Nanobody Substitutions Against a Bacterial Response Regulator

The target is a response regulator transcription factor from Hyphomicrobiales, possibly a single domain of it.

Target sequence: MTEGRIVHIIEDDAGVRESLALLLQSAGWTTRLYASAREFLDSEPSGEGCVVSDVRMPGMAGLDLLEEMKKRHIRLPAILMTAYGDVP

Starting nanobody, numbered sequentially along the chain: EVQLVESGGGLVQAGGSLRLSCAASGFTNSINLMYWYRQAPGKEREWVAAILINGVAAYADSVKGRFTISRDNSKNTVYLQMNSLKPEDTAVYYCNVMELGGSGIADRYWGQGTQVTVSS

Backbone model:
């Protein structure tokens, strides 16, 4: 039950990482937080839940992460976030 | 059109206080996630505080206990009360809003910033 409601949040921006965790937790999700793709991959994820990752991060980022997950046979659905830096 | 307008910056002595405001307009839906970031000269922009629509807040370790984020949902306005200011708090402070779309795409909007200068 709780394992199927896991969201792996991969985000180098501490503000986005912490706030998304709070938001998703309030919606009943269990969250796991990672400051980098490397940290996520080193955690040996179980294959349950989904991944939310920033598309742009220092080091290994969005598309590179997806390629590495494929190589390691990590079959988690992944959502890549794209942020528009619009100034009014 | 979306606008974020920061105000309340200025020059203050170390140990002093300032209160920043950011008024958000042009959004058609309630704003869930509001943030303050700052950027000192020659440094990368860093997160300061976040607040959700329900008032739950989070803070960077460097400002915990000194800064308080709050919001007025009726005005779509976020505030940052900064107490016990230190010279290292000198920066341009930016208001930021994240709007989560129905497709899982997150849109982020930034203000133009307000200067805070803390003299020693």
């Amino acid at each position: 039950m709780t394992e199927g409601r896991i969201v792996h949040i991969i985000e180098d921006d501490a503000g986005v990482r912490e706030s998304l965790a709070l938001l998703l937790q309030s919606a009943g999700w269990t969250t796991r937080l990672y400051a980098s793709a490397r940290e996520f991959l080193d955690s040996e994820p179980s294959g349950e839940g989904c991944v939310v990752s920033d598309v742009r991060m220092p080091g290994m980022a969005g598309l590179d992460l997806l390629e590495e997950m494929k190589k390691r046979h990590i079959r988690l659905p992944a959502i890549l976030m794209t942020a528009y830096g619009d100034v009014p | 059109e979306v606008q974020l307008v920061e105000s309340g910056g200025g020059l203050v002595q170390a140990g002093g206080s300032l209160r920043l405001s950011c008024a958000a307009s042009g959004f058609t839906n309630s704003i869930n996630l509001m943030y303050w970031y700052r950027q000192a000269p020659g440094k990368e922009r860093e997160w300061v505080a976040a607040i959700l629509i329900n008032g739950v807040a989070a803070y960077a370790d460097s400002v915990k206990g000194r800064f308080t984020i709050s919001r007025d949902n009726s005005k779509n306005t976020v505030y940052l009360q900064m107490n016990s200011l230190k010279p290292e708090d000198t920066a341009v402070y930016y208001c930021n809003v994240m709007e989560l779309g129905g497709s899982g795409i997150a849109d982020r909007y930034w203000g133009q910033g307000t200067q805070v200068t803390v003299s020693s």

All structures and binding effects here are computed predictions, and none has been measured experimentally.

Problem. The first candidate changes the binder's CDR3, with A to V at position 106 and R to N at position 108. A106 grazes target T82, A83 and Y84, while R108 forms a salt bridge with target D13, contacts A83 and bonds backbone to backbone with Y84. What happens?

Solution. The modelled interaction gets much weaker, and no reliable pose emerges. Neutral asparagine cannot replace the salt bridge, a plausible cause, though valine may contribute.

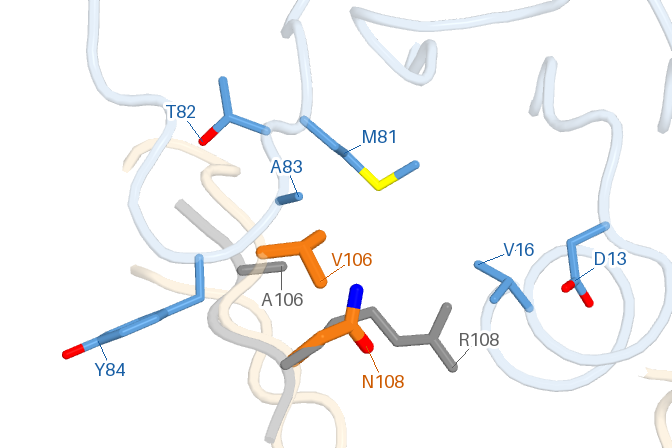
R to N at position 108 and A to V at position 106 near target D13 and T82 to Y84, with old side chains gray, new ones orange and target residues blue. Each close-up shows one of several predicted models, with close polar atoms joined by dashes; some don't hold up in repeat predictions, and the text doesn't count them.

Problem. Binder L33 in CDR1 brushes target S19, L20 and L23, and binder A58 in CDR2 brushes target L22. How do L to R at position 33 and A to N at position 58 fare?

Solution. They are strongly disfavored by the calculation, which cannot place the binder convincingly. Charged and polar groups probably suit these helical leucines poorly.

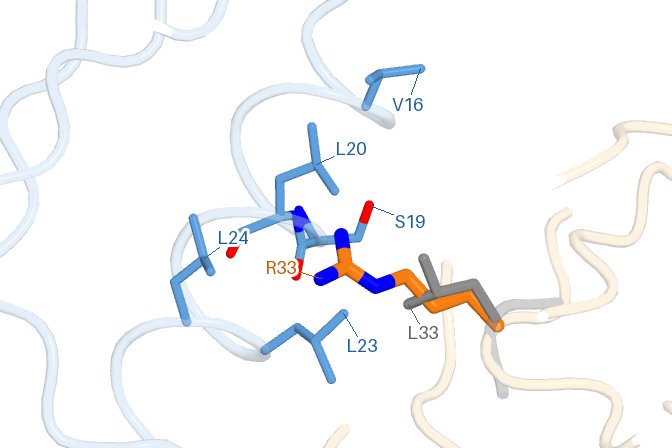
L to R at position 33, overlaid on the earlier pose beside target S19, L20 and L23.

Problem. Take L to Q at position 33 with L to T at position 52. Binder L33 lightly meets the target helix, and CDR2's L52 rests against target L22 and L23. What follows?

Solution. Predicted binding is greatly reduced, leaving the pose uncertain. Both substitutions remove hydrophobic surface facing the target's leucines, so either could be responsible.

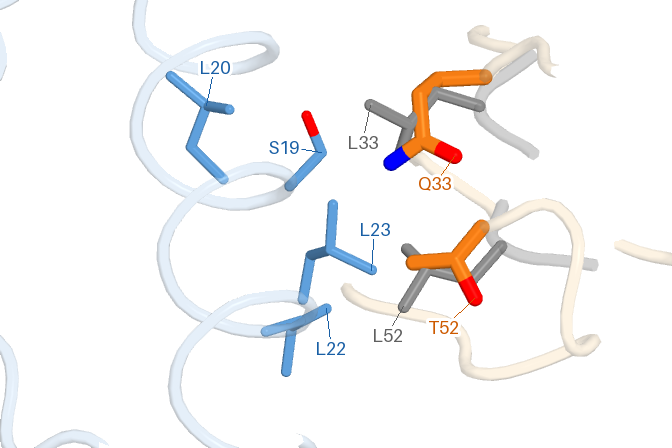
L to Q at position 33 and L to T at position 52, with target S19, L20, L22 and L23.

Problem. In CDR3, binder L100 skims target L23, and R108 pairs with target D13. What comes of L to F at position 100 and R to I at position 108?

Solution. The candidate is predicted to bind far worse and has no dependable pose. Losing the charge opposite D13 is again a suspect, although phenylalanine's effect is not isolated.

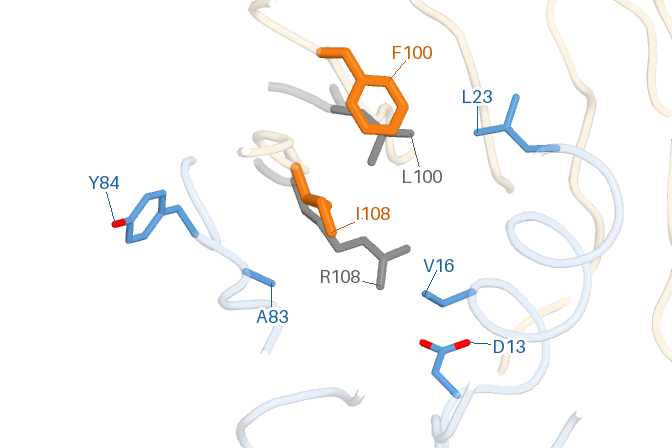
L to F at position 100 and R to I at position 108, overlaid on the earlier pose with target D13 and L23.

Problem. Binder V56 in CDR2 lies against target L22, and D107 in CDR3 grazes target Y84. What about V to R at position 56 and D to R at position 107?

Solution. The modelled interface improves, and both substitutions carry forward. R56 keeps the L22 contact and hydrogen-bonds to target S26, while binder G104 gains a backbone bond with target T82. R107 still only grazes Y84. Arginine's long stem and polar tip seem suited to position 56, but added positive charge at either site may also help against this acidic target.

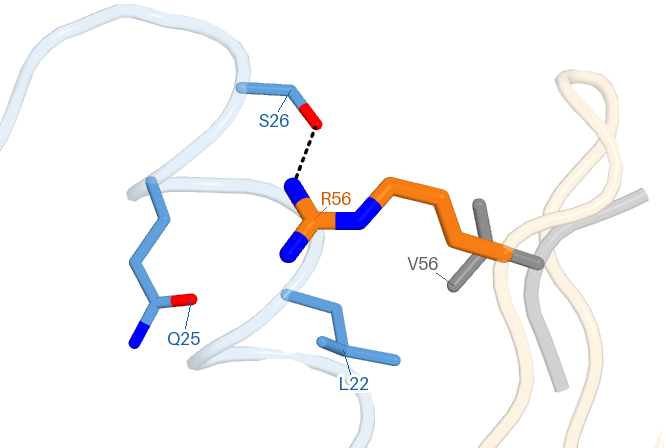
V to R at position 56, with target L22, Q25 and S26.

Problem. Binder Y35 in CDR1 contacts target G15 and hydrogen-bonds to S19, and R108 holds target D13. How does the best design so far respond to Y to W at position 35 and R to S at position 108?

Solution. Its modelled interface deteriorates sharply, with no trustworthy pose. Serine gives up the salt bridge, and tryptophan may crowd the helix.

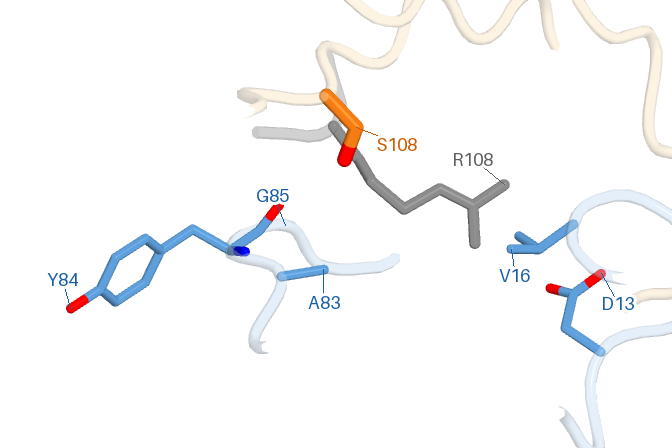
R to S at position 108, overlaid on the earlier pose near target D13, A83 and Y84.

Problem. Consider N to F at position 32 and R to K at position 56. CDR1's N32 brushes target L23, while R56 engages target L22 and S26. What is the effect?

Solution. Predicted binding is severely reduced, and the placement becomes unreliable. Lysine keeps the charge but has fewer hydrogen-bonding options, and phenylalanine may disturb CDR1. The contacts do not explain so large a loss.

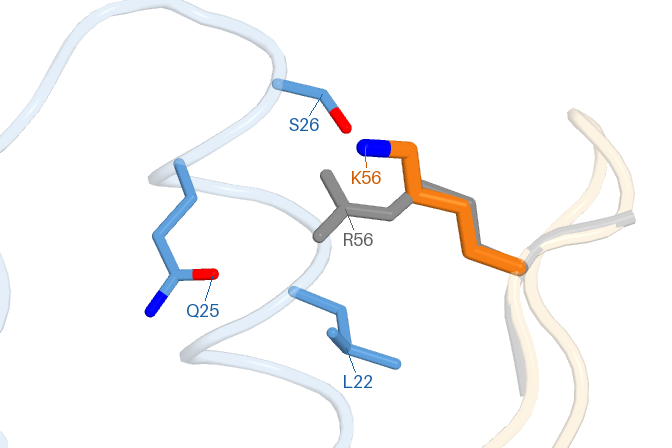
R to K at position 56, overlaid on the earlier pose with target L22, Q25 and S26.

Problem. Binder L52 sits against target L22 and L23, and I105 in CDR3 skims target T82. What do L to I at position 52 and I to R at position 105 do?

Solution. The modelled interaction gets stronger, making this the best design so far. I52 and R105 touch the same partners as before, but binder N54 now hydrogen-bonds to target S26, and R56 to target Q25. CDR2 may settle better against the helix, though neither substitution can be credited alone.

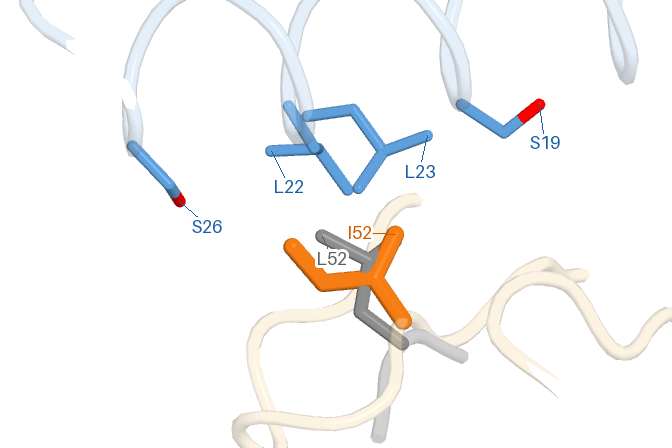
L to I at position 52, with target S19, L22, L23 and S26.

Problem. Binder N32 grazes target L23, while Y35 covers target G15, V16 and S19 and hydrogen-bonds to S19. How do N to L at position 32 and Y to H at position 35 compare?

Solution. Predicted binding is essentially unchanged, so neither is kept. L32 remains peripheral. H35 loses V16 but retains the S19 bond and adds another to the G15 backbone, suggesting that a smaller polar ring can serve.

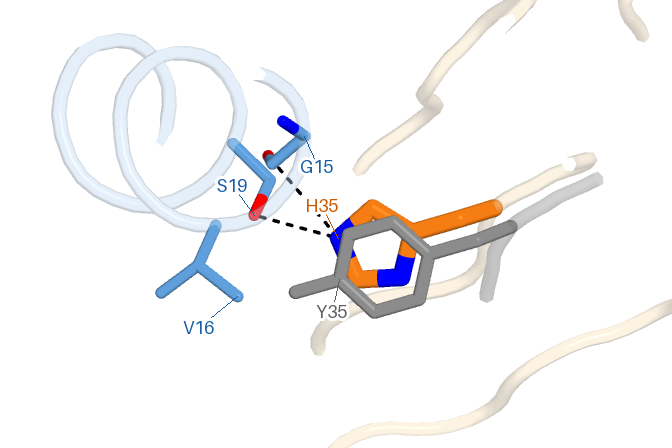
Y to H at position 35, with target G15, V16 and S19.

Problem. Now pair Y to H at position 35 with L to I at position 33. Binder L33 and Y35 both contact target S19. What results?

Solution. The calculation finds little difference, and the best design so far stands. I33 also reaches target L23, while H35 keeps the S19 bond but covers less of the helix. Gains and losses may cancel.

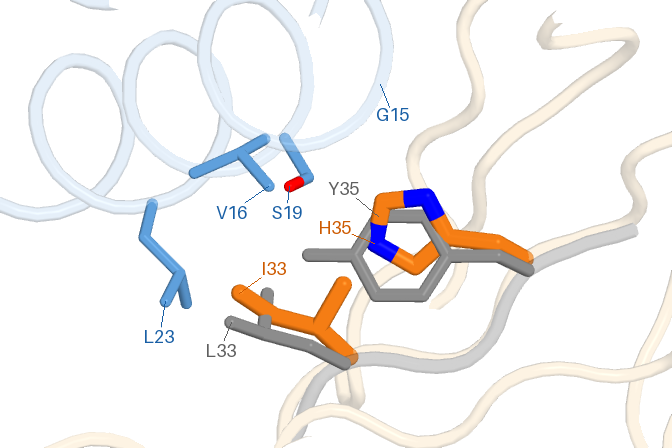
L to I at position 33 and Y to H at position 35, with target G15, V16, S19 and L23.

Problem. In CDR3, binder M98 leans on target V16, and R105 brushes target T82. What happens with M to Q at position 98 and R to Y at position 105?

Solution. This candidate is predicted to bind worse. Y105 meets target Y84, but Q98 scarcely reaches V16, and binder A106 loses contact with target A83. Polar glutamine is probably a poorer partner for valine, and the lost charge may also matter.

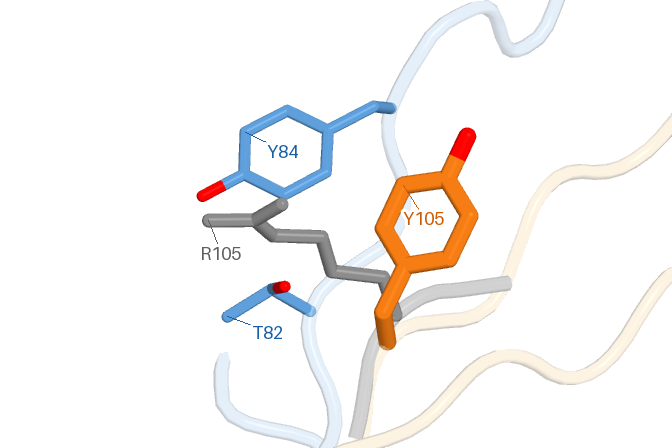
R to Y at position 105, with target T82 and Y84.

Problem. Binder Y35 hydrogen-bonds to target S19, and R105 lightly meets target T82. How do Y to F at position 35 and R to G at position 105 fare?

Solution. The modelled interaction gets weaker. F35 keeps the ring contacts but cannot bond to S19. Binder R56 also loses its bonds to target Q25 and S26, and binder G104 its bond to T82. The missing hydroxyl, a looser CDR3 or both could be the cause.

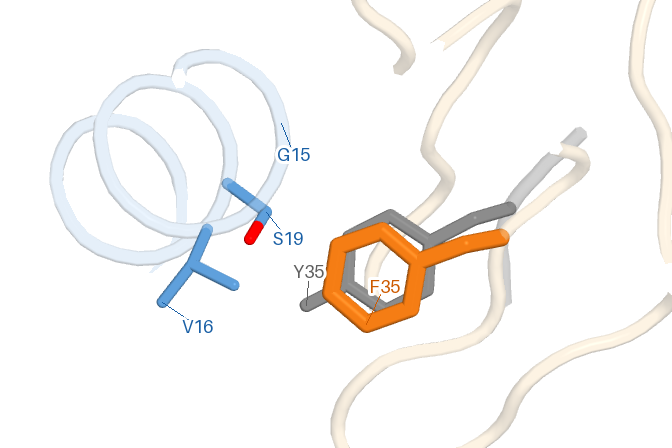
Y to F at position 35, with target G15, V16 and S19.

Problem. Binder I52 covers target L22 and L23, and G104 bonds to the target T82 backbone. What follows from I to G at position 52 and G to A at position 104?

Solution. The modelled interface deteriorates greatly. G52 makes no lasting contact, binder N54 loses target S26, and R56 slips off L22. A104 only skims target I79, M81 and T82, without the backbone bond. Both loops appear to lose support.

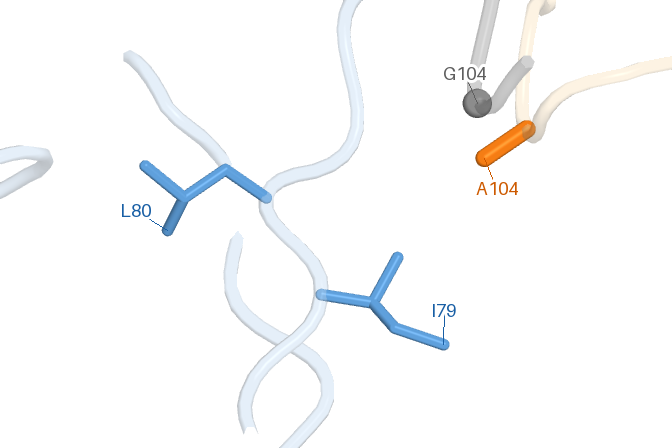
G to A at position 104, with target I79 and L80.

Problem. Try Y to V at position 35 and I to V at position 52. Binder Y35 spans target G15, V16 and S19, while I52 meets L22 and L23. What is the outcome?

Solution. The pair is heavily disfavored by the calculation, and no credible pose remains. Shorter side chains probably leave gaps along the helix, and valine cannot bond to S19.

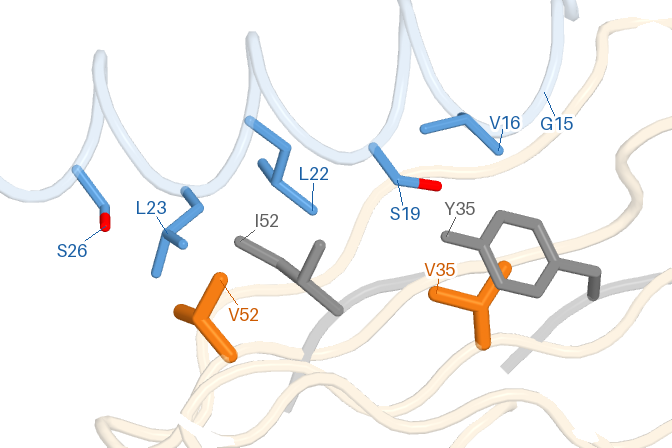
Y to V at position 35 and I to V at position 52, with target G15, V16, S19, L22 and L23.

Problem. Binder R56 contacts target L22 and bonds to Q25 and S26, while M98 rests on target V16. What about R to L at position 56 and M to Q at position 98?

Solution. Predicted binding is reduced. L56 retains L22 but loses the hydrogen bonds, and binder N54 also lets go of S26. Q98 again hardly reaches V16, so the loss may come from either site.

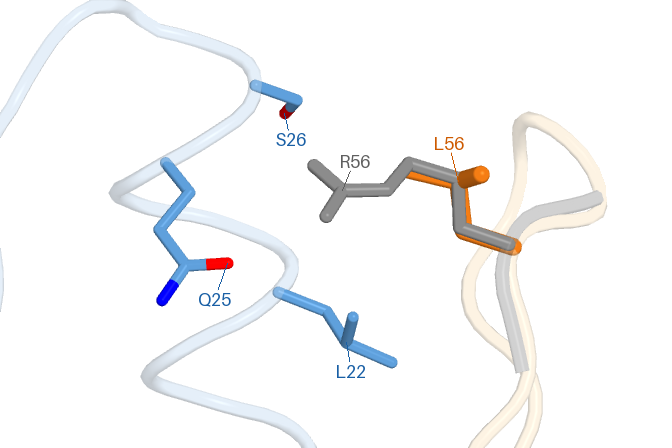
R to L at position 56, with target L22, Q25 and S26.

Problem. Binder L33 contacts target S19, while A106 touches target A83 and bonds through its backbone to T82 and Y84. What do L to F at position 33 and A to Y at position 106 bring?

Solution. The candidate is predicted to bind better, and both substitutions are kept. F33 spreads across target S19, L20 and L23. Y106 preserves the backbone bonds, lies against target D54, M81, T82 and A83, and hydrogen-bonds to D54. Both rings plausibly fill unused space, though their contributions are not separated.

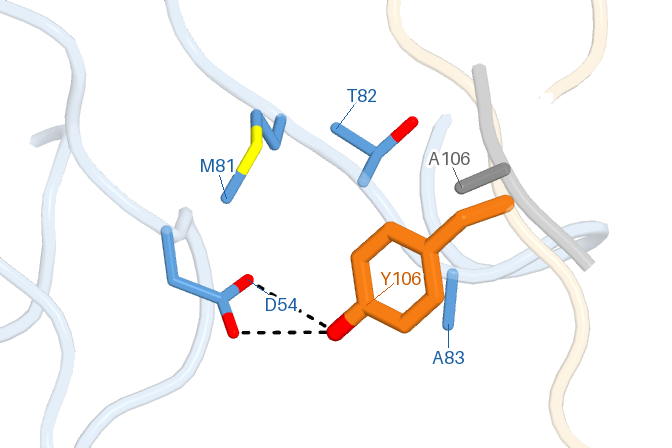
A to Y at position 106, with target D54, M81, T82 and A83.

This last candidate is the best overall, with a confidently modelled interface and far better predicted binding than the start.

Final sequence: EVQLVESGGGLVQAGGSLRLSCAASGFTNSINFMYWYRQAPGKEREWVAAIIINGRAAYADSVKGRFTISRDNSKNTVYLQMNSLKPEDTAVYYCNVMELGGSGRYRRYWGQGTQVTVSS

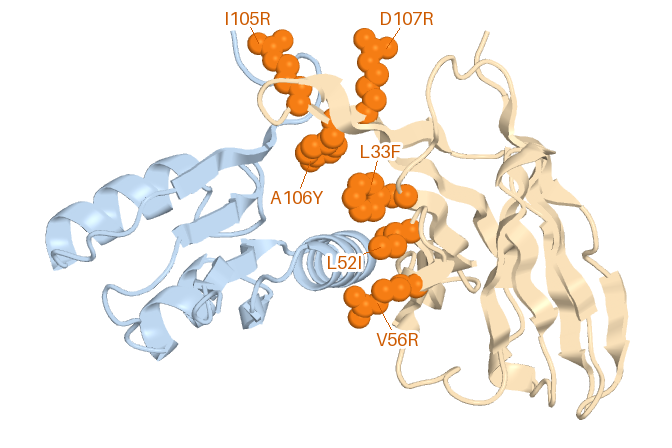
The final complex, with the target pale blue, the binder pale orange and side chains that differ from the start as orange spheres.

Along the target helix, the predictions favor hydrophobic binder residues: F33 and I52 against the leucines, and M98 against V16. They favor a hydrogen-bonding ring, tyrosine or histidine, at position 35 facing target S19, and binder N54 and R56 reaching the helix's polar end. Framework Y37 bonds to target D13 and W47 covers target A14, G15 and E18, though neither is varied.

In CDR3, the favored design has R108 opposite target D13, G104 and Y106 pairing with the target backbone around T82, and the Y106 side chain reaching target D54. Binder R105 and R107 flank target Y84. Because substitutions come in pairs, individual roles remain inferences, but the predictions argue against removing R108, putting polar residues at 33 or 98, shrinking 52, or giving up the hydrogen bonds at 35 and 56.